Nanobody designs against Immunity protein 22

Target, bacterial Immunity protein 22: MEQEGFVSVWAGVFETDQALKEYFDDIAGRDISPFSLDFFDGCDIYPFDIDFSERSVHEFTTDPEVLVCHYSEGTAIGPELKKLFPQGLEQPCNTAILVYNYRYDPEESGFNPNAPVTFLGAVPCDLD

Starting nanobody binder, numbered sequentially along the chain: QVQLQESGGGLVQAGGSLRLSCAASGSITNVIEMGWYRQAPGKEREFVAAIPANGRTDYADSVKGRFTISRDNAKNTVYLQMNSLKPEDTAVYYCAVLTSGPSVKLYWGQGTQVTVSS

Folding the sequences together gives this model.
């Protein structure tokens, strides 16, 4: 749900920026995206404010701080993710998806366990 | 790299029932959802029903309460049970499978004709 002062973070692997872009594209005119199918209960193409999100493909890492270092609020987010994953990520990831002012709850709508990304957590992040 | 094999179409009287099947084979990894679309002559293809990997189903308003989608994960097969059929349900029905790896791809079956007579 929308919640100021939080960022929801997913991590995974995409071969290219184009593959990542397609994960957010409309499916056959249904006004719904693959990402929303995997993690949201099929409500909208983006059930969050897309202008308050970031995603890109970078180099592989298991370090949560490296994972987000290229993003607008990476310096604030990285240490918070490190608290959740002090031993690093279970698998190397080259991609993060950040949804600002949103506190995702995987138990509220369910999620696809075979999705190309895994929800890492919602952490404090002020955009002010 | 995914092949779809549809069956169950045919001619039926209004008020009757049909059950469509679509077996998916090949490199079936990272399935996002399976579903059905239809296209009547002179009309655009329209969504009918889908079952995402999380198991929650979705239906077009025009078929809610009459059609039921289900999935057998062991067989990678999706079914569409169509009850209380109407002449306006006449269309070619297409199976669709959406996958995410290595990129998002939507696979289509060849279609099966459903004809509902008055």
């Amino acid at each position: 749900m929308e919640q100021e002062g939080f960022v929801s973070v997913w991590a995974g692997v995409f071969e290219t920026d184009q593959a990542l872009k397609e994960y957010f594209d409309d499916i056959a005119g249904r006004d719904i995206s693959p990402f929303s199918l995997d993690f949201f209960d099929g409500c909208d193409i983006y059930p969050f404010d897309i202008d308050f999100s970031e995603r890109s493909v970078h180099e592989f890492t298991t370090d949560p701080e490296v994972l987000v270092c290229h993003y607008s609020e990476g310096t604030a987010i990285g240490p918070e993710l490190k608290k959740l994953f002090p031993q690093g990520l279970e698998q190397p990831c080259n991609t993060a998806i950040l949804v600002y002012n949103y506190r995702y709850d995987p138990e509220e709508s369910g999620f696809n366990p075979n999705a190309p990304v895994t929800f890492l957590g919602a952490v404090p992040c002020d955009l002010d | 790299q995914v092949q779809l094999q549809e069956s169950g179409g045919g001619l039926v009287q209004a008020g009757g029932s049909l059950r469509l099947s679509c077996a998916a084979s090949g490199s079936i990894t990272n399935v996002i959802e399976m579903g059905w679309y239809r296209q009547a002559p002179g009309k655009e293809r329209e969504f009918v029903a889908a079952i995402p990997a999380n198991g929650r189903t979705d239906y077009a308003d025009s078929v809610k309460g009459r059609f039921t989608i289900s999935r057998d994960n062991a067989k990678n097969t999706v079914y569409l049970q169509m009850n209380s059929l109407k002449p306006e349900d006449t269309a070619v029905y297409y199976c669709a499978v959406l996958t995410s790896g290595p990129s998002v791809k939507l696979y289509w079956g060849q279609g099966t004709q459903v004809t509902v007579s008055s």

All structures and binding changes here are computed predictions, not measurements.

Design 1. The binder receives N30Y and D58S. N30 in CDR1 grazes target N114, and D58 in CDR2 forms a salt bridge with target R30. For this variant, predicted binding deteriorates. Y30 still only grazes N114, and S58 makes little contact with R30. The likely cost is a salt bridge lost with nothing in return.

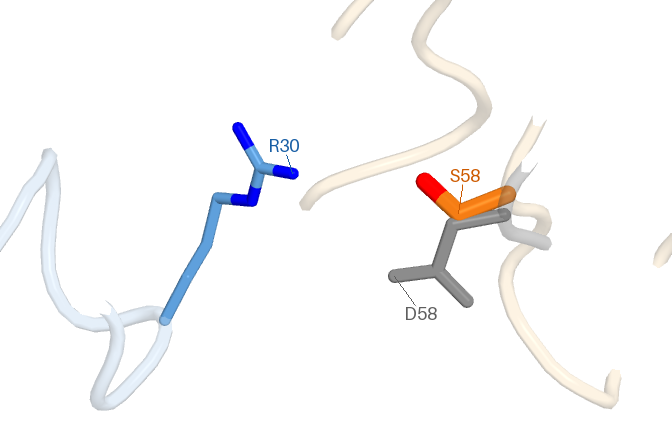
D58S beside target R30, with the old side chain gray, the new one orange and the target blue. Each close-up shows one of several predicted models, with close polar atoms joined by dashes; some don't hold up in repeat predictions, and the text doesn't count them.

Design 2. A50E changes a CDR2 residue at the edge of target R30, and S100F a CDR3 residue resting on target P116. The pair is predicted to be strongly detrimental to binding. No reliable bound structure emerges, so contacts cannot explain the loss.

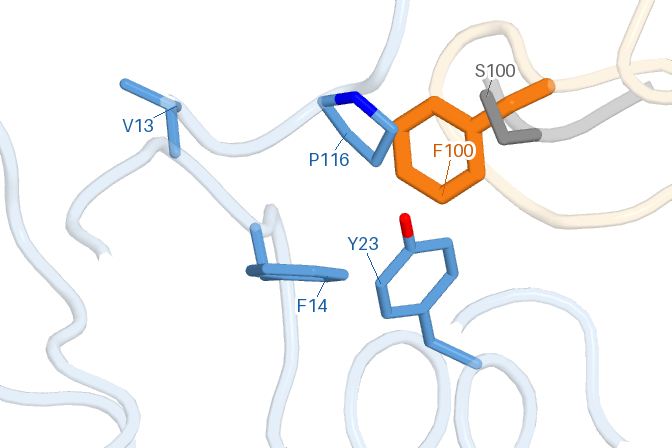
S100F with target V13, F14, Y23 and P116.

Design 3. L98Y and S100W alter CDR3 residues lying against target I27 and P116, respectively. The variant is expected to bind less avidly than the working design. Y98 keeps I27, and W100 spreads across target F14, A19, Y23 and P116, but binder I32 leaves target D38. The added bulk may displace neighboring CDR1.

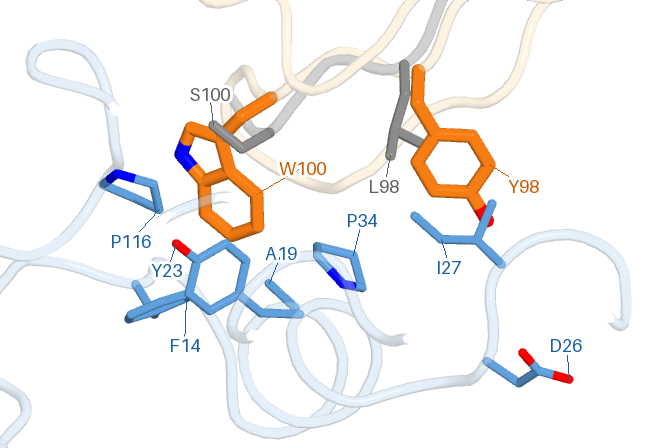
S100W and L98Y with target F14, A19, Y23, I27 and P116.

Design 4. S100T changes the residue on target P116, and V104F a CDR3 residue against target E22, Y23 and P34. Modelled binding weakens. Both positions keep their partners, and T100 adds a hydrogen bond to the target N114 backbone. However, binder V31 and A53 lose target N112, and binder I32 loses target D38, which may outweigh the new bond.

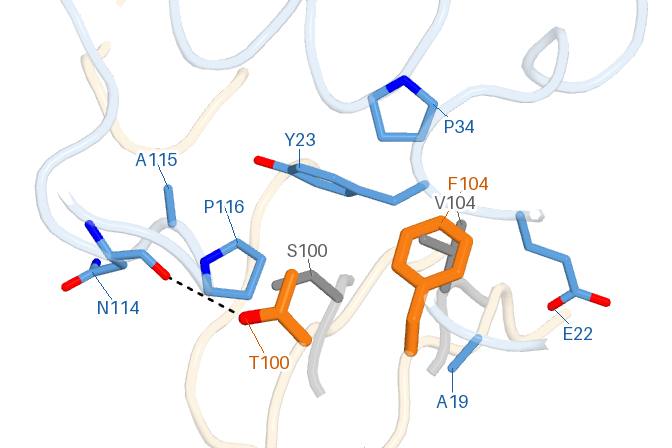
V104F and S100T with target E22, Y23, P34, N114 and P116.

Design 5. I32V shortens a CDR1 side chain touching target P34, L37 and D38, while S103G removes a CDR3 side chain touching target A19. For predicted binding, the pair is detrimental. V32 no longer reaches P34, and G103 hardly meets A19, so reduced packing is a plausible cause.

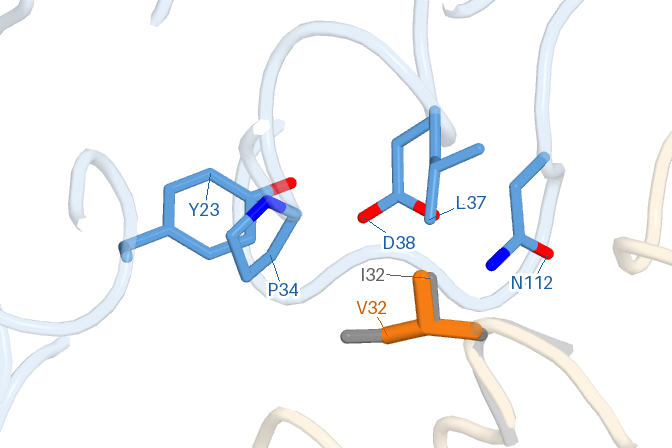
I32V with target P34, L37 and D38.

Design 6. I32Y puts a ring at the position against target P34, L37 and D38, and S100T adds a methyl group by target P116. The variant is expected to bind far less avidly than the working design. Its placement on the target is uncertain; tyrosine may be too large here, but no contacts confirm this.

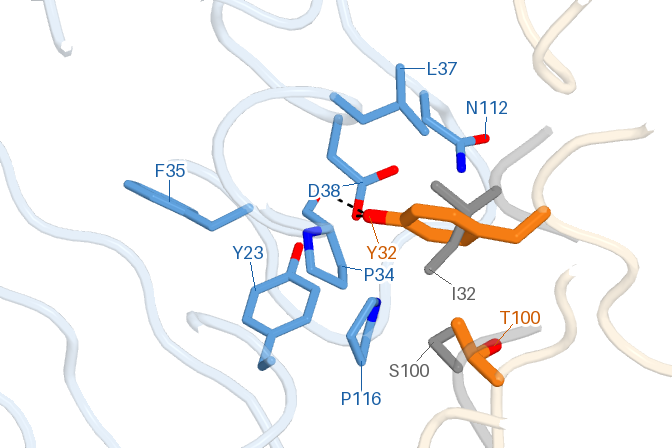
I32Y and S100T with target P34, L37, D38 and P116.

Design 7. The mutations are A50D, P102S and V104I. A50 grazes target R30, P102 in CDR3 skims target E15 and A19, and V104 sits on target E22, Y23 and P34. Computed binding deteriorates. D50 forms a salt bridge with R30 as binder D58 loses its own. S102 settles on E15 and binder P52 on target L37, but I104 loses P34. The new charge pair seems merely to replace an old one.

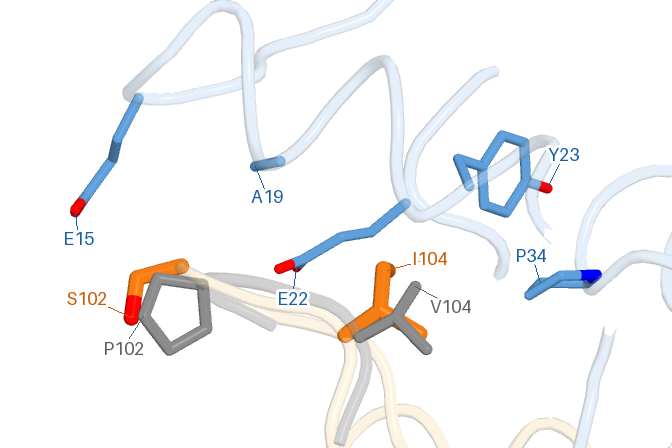
V104I and P102S with target E15, A19, E22, Y23 and P34.

Design 8. I32T places a hydroxyl at the position touching target P34, L37 and D38, and D58K reverses the charge paired with target R30. The combination is predicted to benefit binding and becomes the working design. T32 gives up P34 but hydrogen-bonds to D38. K58 forms a salt bridge with target D41 and a hydrogen bond to its backbone. Binder N30 and N54 also gain hydrogen bonds to the backbones of target N114 and F111, respectively. Both mutations plausibly suit this acidic patch, though their contributions cannot be separated.

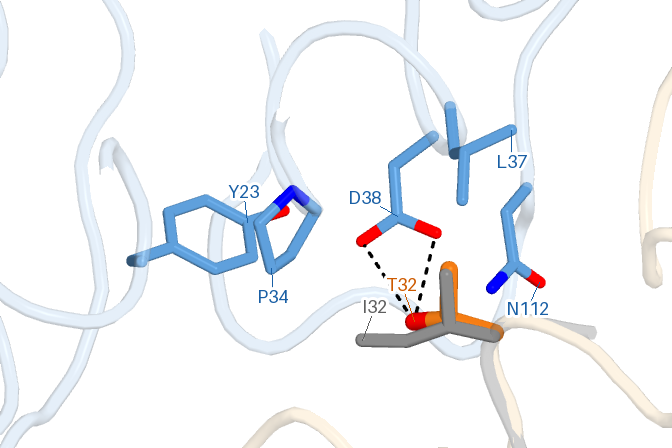
I32T with target P34, L37, D38 and N112.

Design 9. E33S and K58M remove two charges. E33 in CDR1 forms a salt bridge with target R30 and leans on target L37, while K58 holds target D41. The variant is expected to bind much less avidly than the working design. No dependable complex is obtained, possibly because neither neutral replacement can sustain a salt bridge.

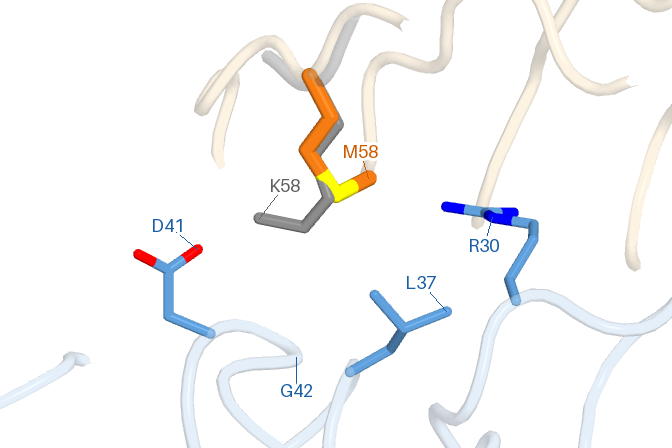
K58M, overlaid on the working design's pose, with target R30, L37, D41 and G42.

Design 10. N30L replaces the residue hydrogen-bonded to the target N114 backbone, and S100T one that now touches target Y23 and P116. Predicted binding improves, and both mutations are kept. L30 rests against N114, while T100 meets target P34 and hydrogen-bonds to target D38. Binder T32 shifts its hydrogen bond from D38 to target N112, which binder V31 releases. Designs 4 and 6 also carry S100T, so any benefit seems to depend on context, perhaps on T32 leaving access to D38.

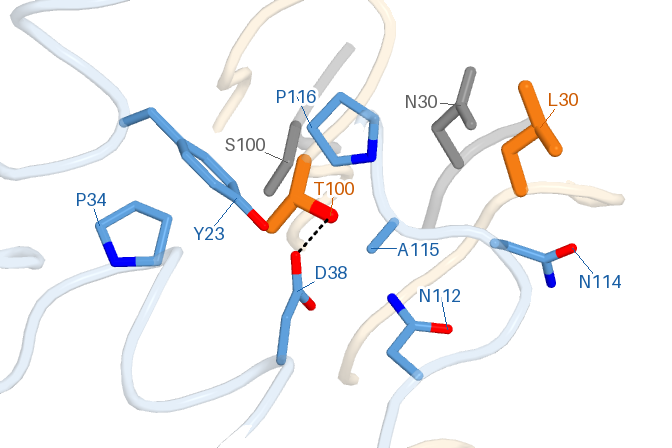
S100T and N30L with target Y23, P34, D38, N112 and N114.

Design 11. The binder receives R56H, T99I and G101S. R56 in CDR2 forms a salt bridge with target D41; in CDR3, T99 has no consistent partner and G101 brushes target P116. The set is modelled as beneficial to binding and joins the working design. H56 trades the salt bridge for a hydrogen bond, retaining the packing and its backbone bond to D41. S101 lies against P116, binder N54 gains target N112, and I99 remains without a partner. A closer fit to these target loops may explain the gain.

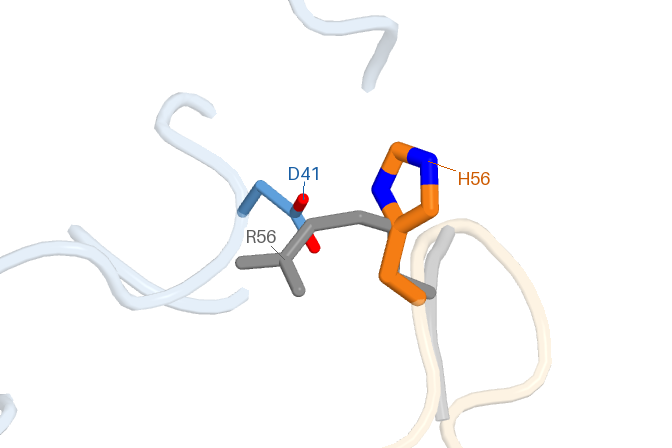
R56H beside target D41.

Design 12. K58D and S101G restore earlier residues at the contacts with target D41 and P116, and L106R changes a CDR3 residue grazing target A28. The variant is predicted to bind less avidly than the working design. D58 returns to target R30, while G101 and R106 touch the target only lightly. Elsewhere, binder T29 and T100 gain hydrogen bonds, but binder Y37, N54 and T100 lose some packing. Giving up the lysine's hold on D41 probably contributes.

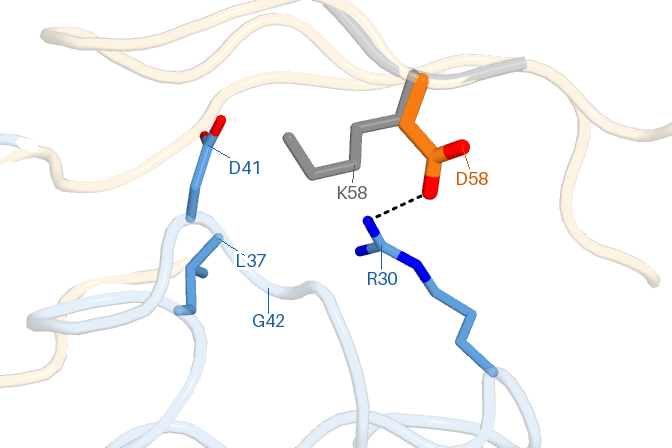
K58D with target R30, L37, D41 and G42.

Design 13. T32I replaces the residue that touches target L37 and hydrogen-bonds to target N112, and L106P the one near target A28. Computed binding deteriorates sharply, leaving no trustworthy arrangement to inspect. Isoleucine lacks the bonding hydroxyl and proline could distort CDR3, so either may be responsible.

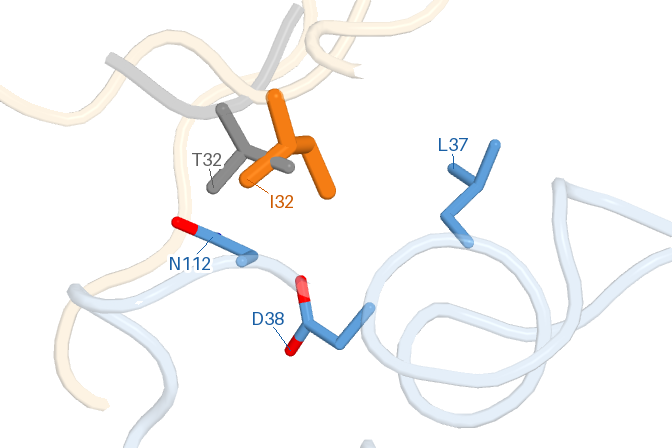
T32I with target L37, D38 and N112.

Design 14. The mutations are E33S, P52I and H56R. E33 pairs with target R30, P52 in CDR2 skims target L37, and H56 bonds to target D41. For binding, the set is predicted to be highly detrimental, and the binder cannot be placed reliably. E33S, shared with design 9, is the leading suspect, although it is never tested alone.

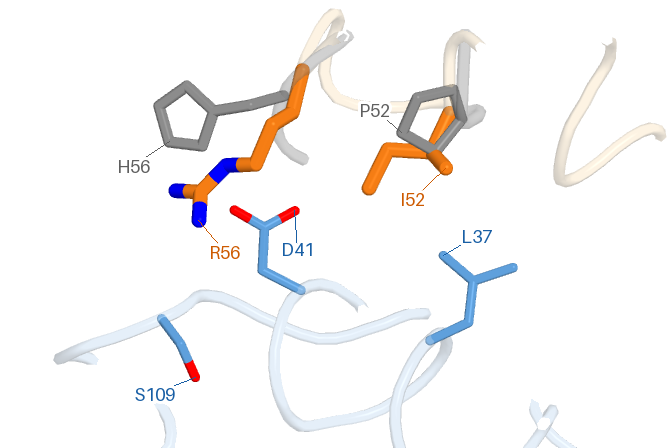
H56R and P52I, overlaid on the working design's pose, with target L37, D41 and S109.

Design 15. N54G removes a CDR2 side chain resting on target N112, and K58E reverses the charge facing target D41. The variant is expected to bind less avidly than the working design. G54 has no lasting contact, and E58 pairs with target R30 instead. As in design 12, another acid directed at R30 seems a poor exchange for a lysine on D41.

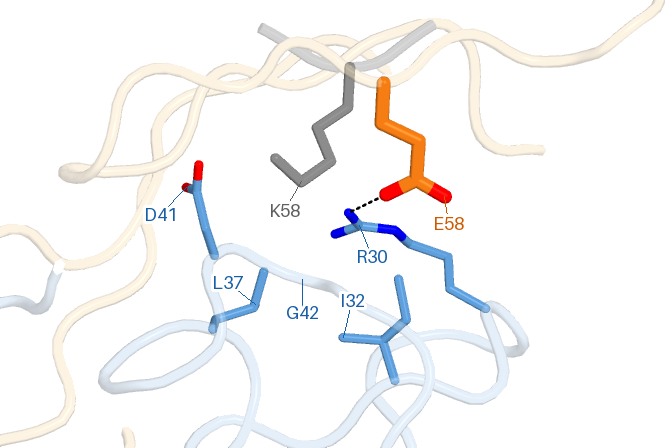
K58E with target R30, L37, D41 and G42.

The best overall is design 11, which carries N30L, I32T, R56H, D58K, T99I, S100T and G101S. Its interface is confidently modelled, and its predicted binding is far better than that of the starting nanobody.

Final sequence: QVQLQESGGGLVQAGGSLRLSCAASGSITLVTEMGWYRQAPGKEREFVAAIPANGHTKYADSVKGRFTISRDNAKNTVYLQMNSLKPEDTAVYYCAVLITSPSVKLYWGQGTQVTVSS

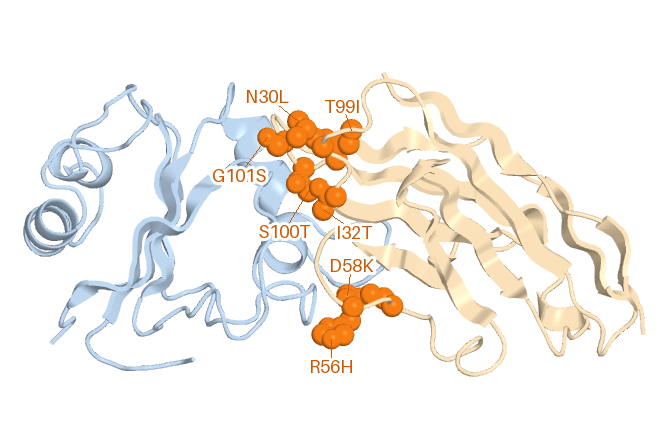
The final complex, with the target pale blue, the binder pale orange and the mutated side chains as orange spheres.

The predictions favor a binder that answers target R30 and D41 with opposite charges. Binder E33 pairs with R30, supported by framework Y37 and F47, while binder K58 and the hydrogen-bonding H56 engage D41. Small hydroxyl-bearing side chains suit binder positions 32 and 100, where threonines pack against target Y23, P34 and L37 and bond to target N112 and D38. Binder V104 also covers Y23 and P34, and binder L30, N54 and S101 line the target loop from N112 to P116. Binder I99 has no evident interface role.

The predictions disfavor removing the acid at binder position 33, placing acids at 50 or 58, aromatic rings at 32, 100 or 104, and glycine in place of contacting side chains. Because every design changes several residues together, these preferences are inferences from combinations.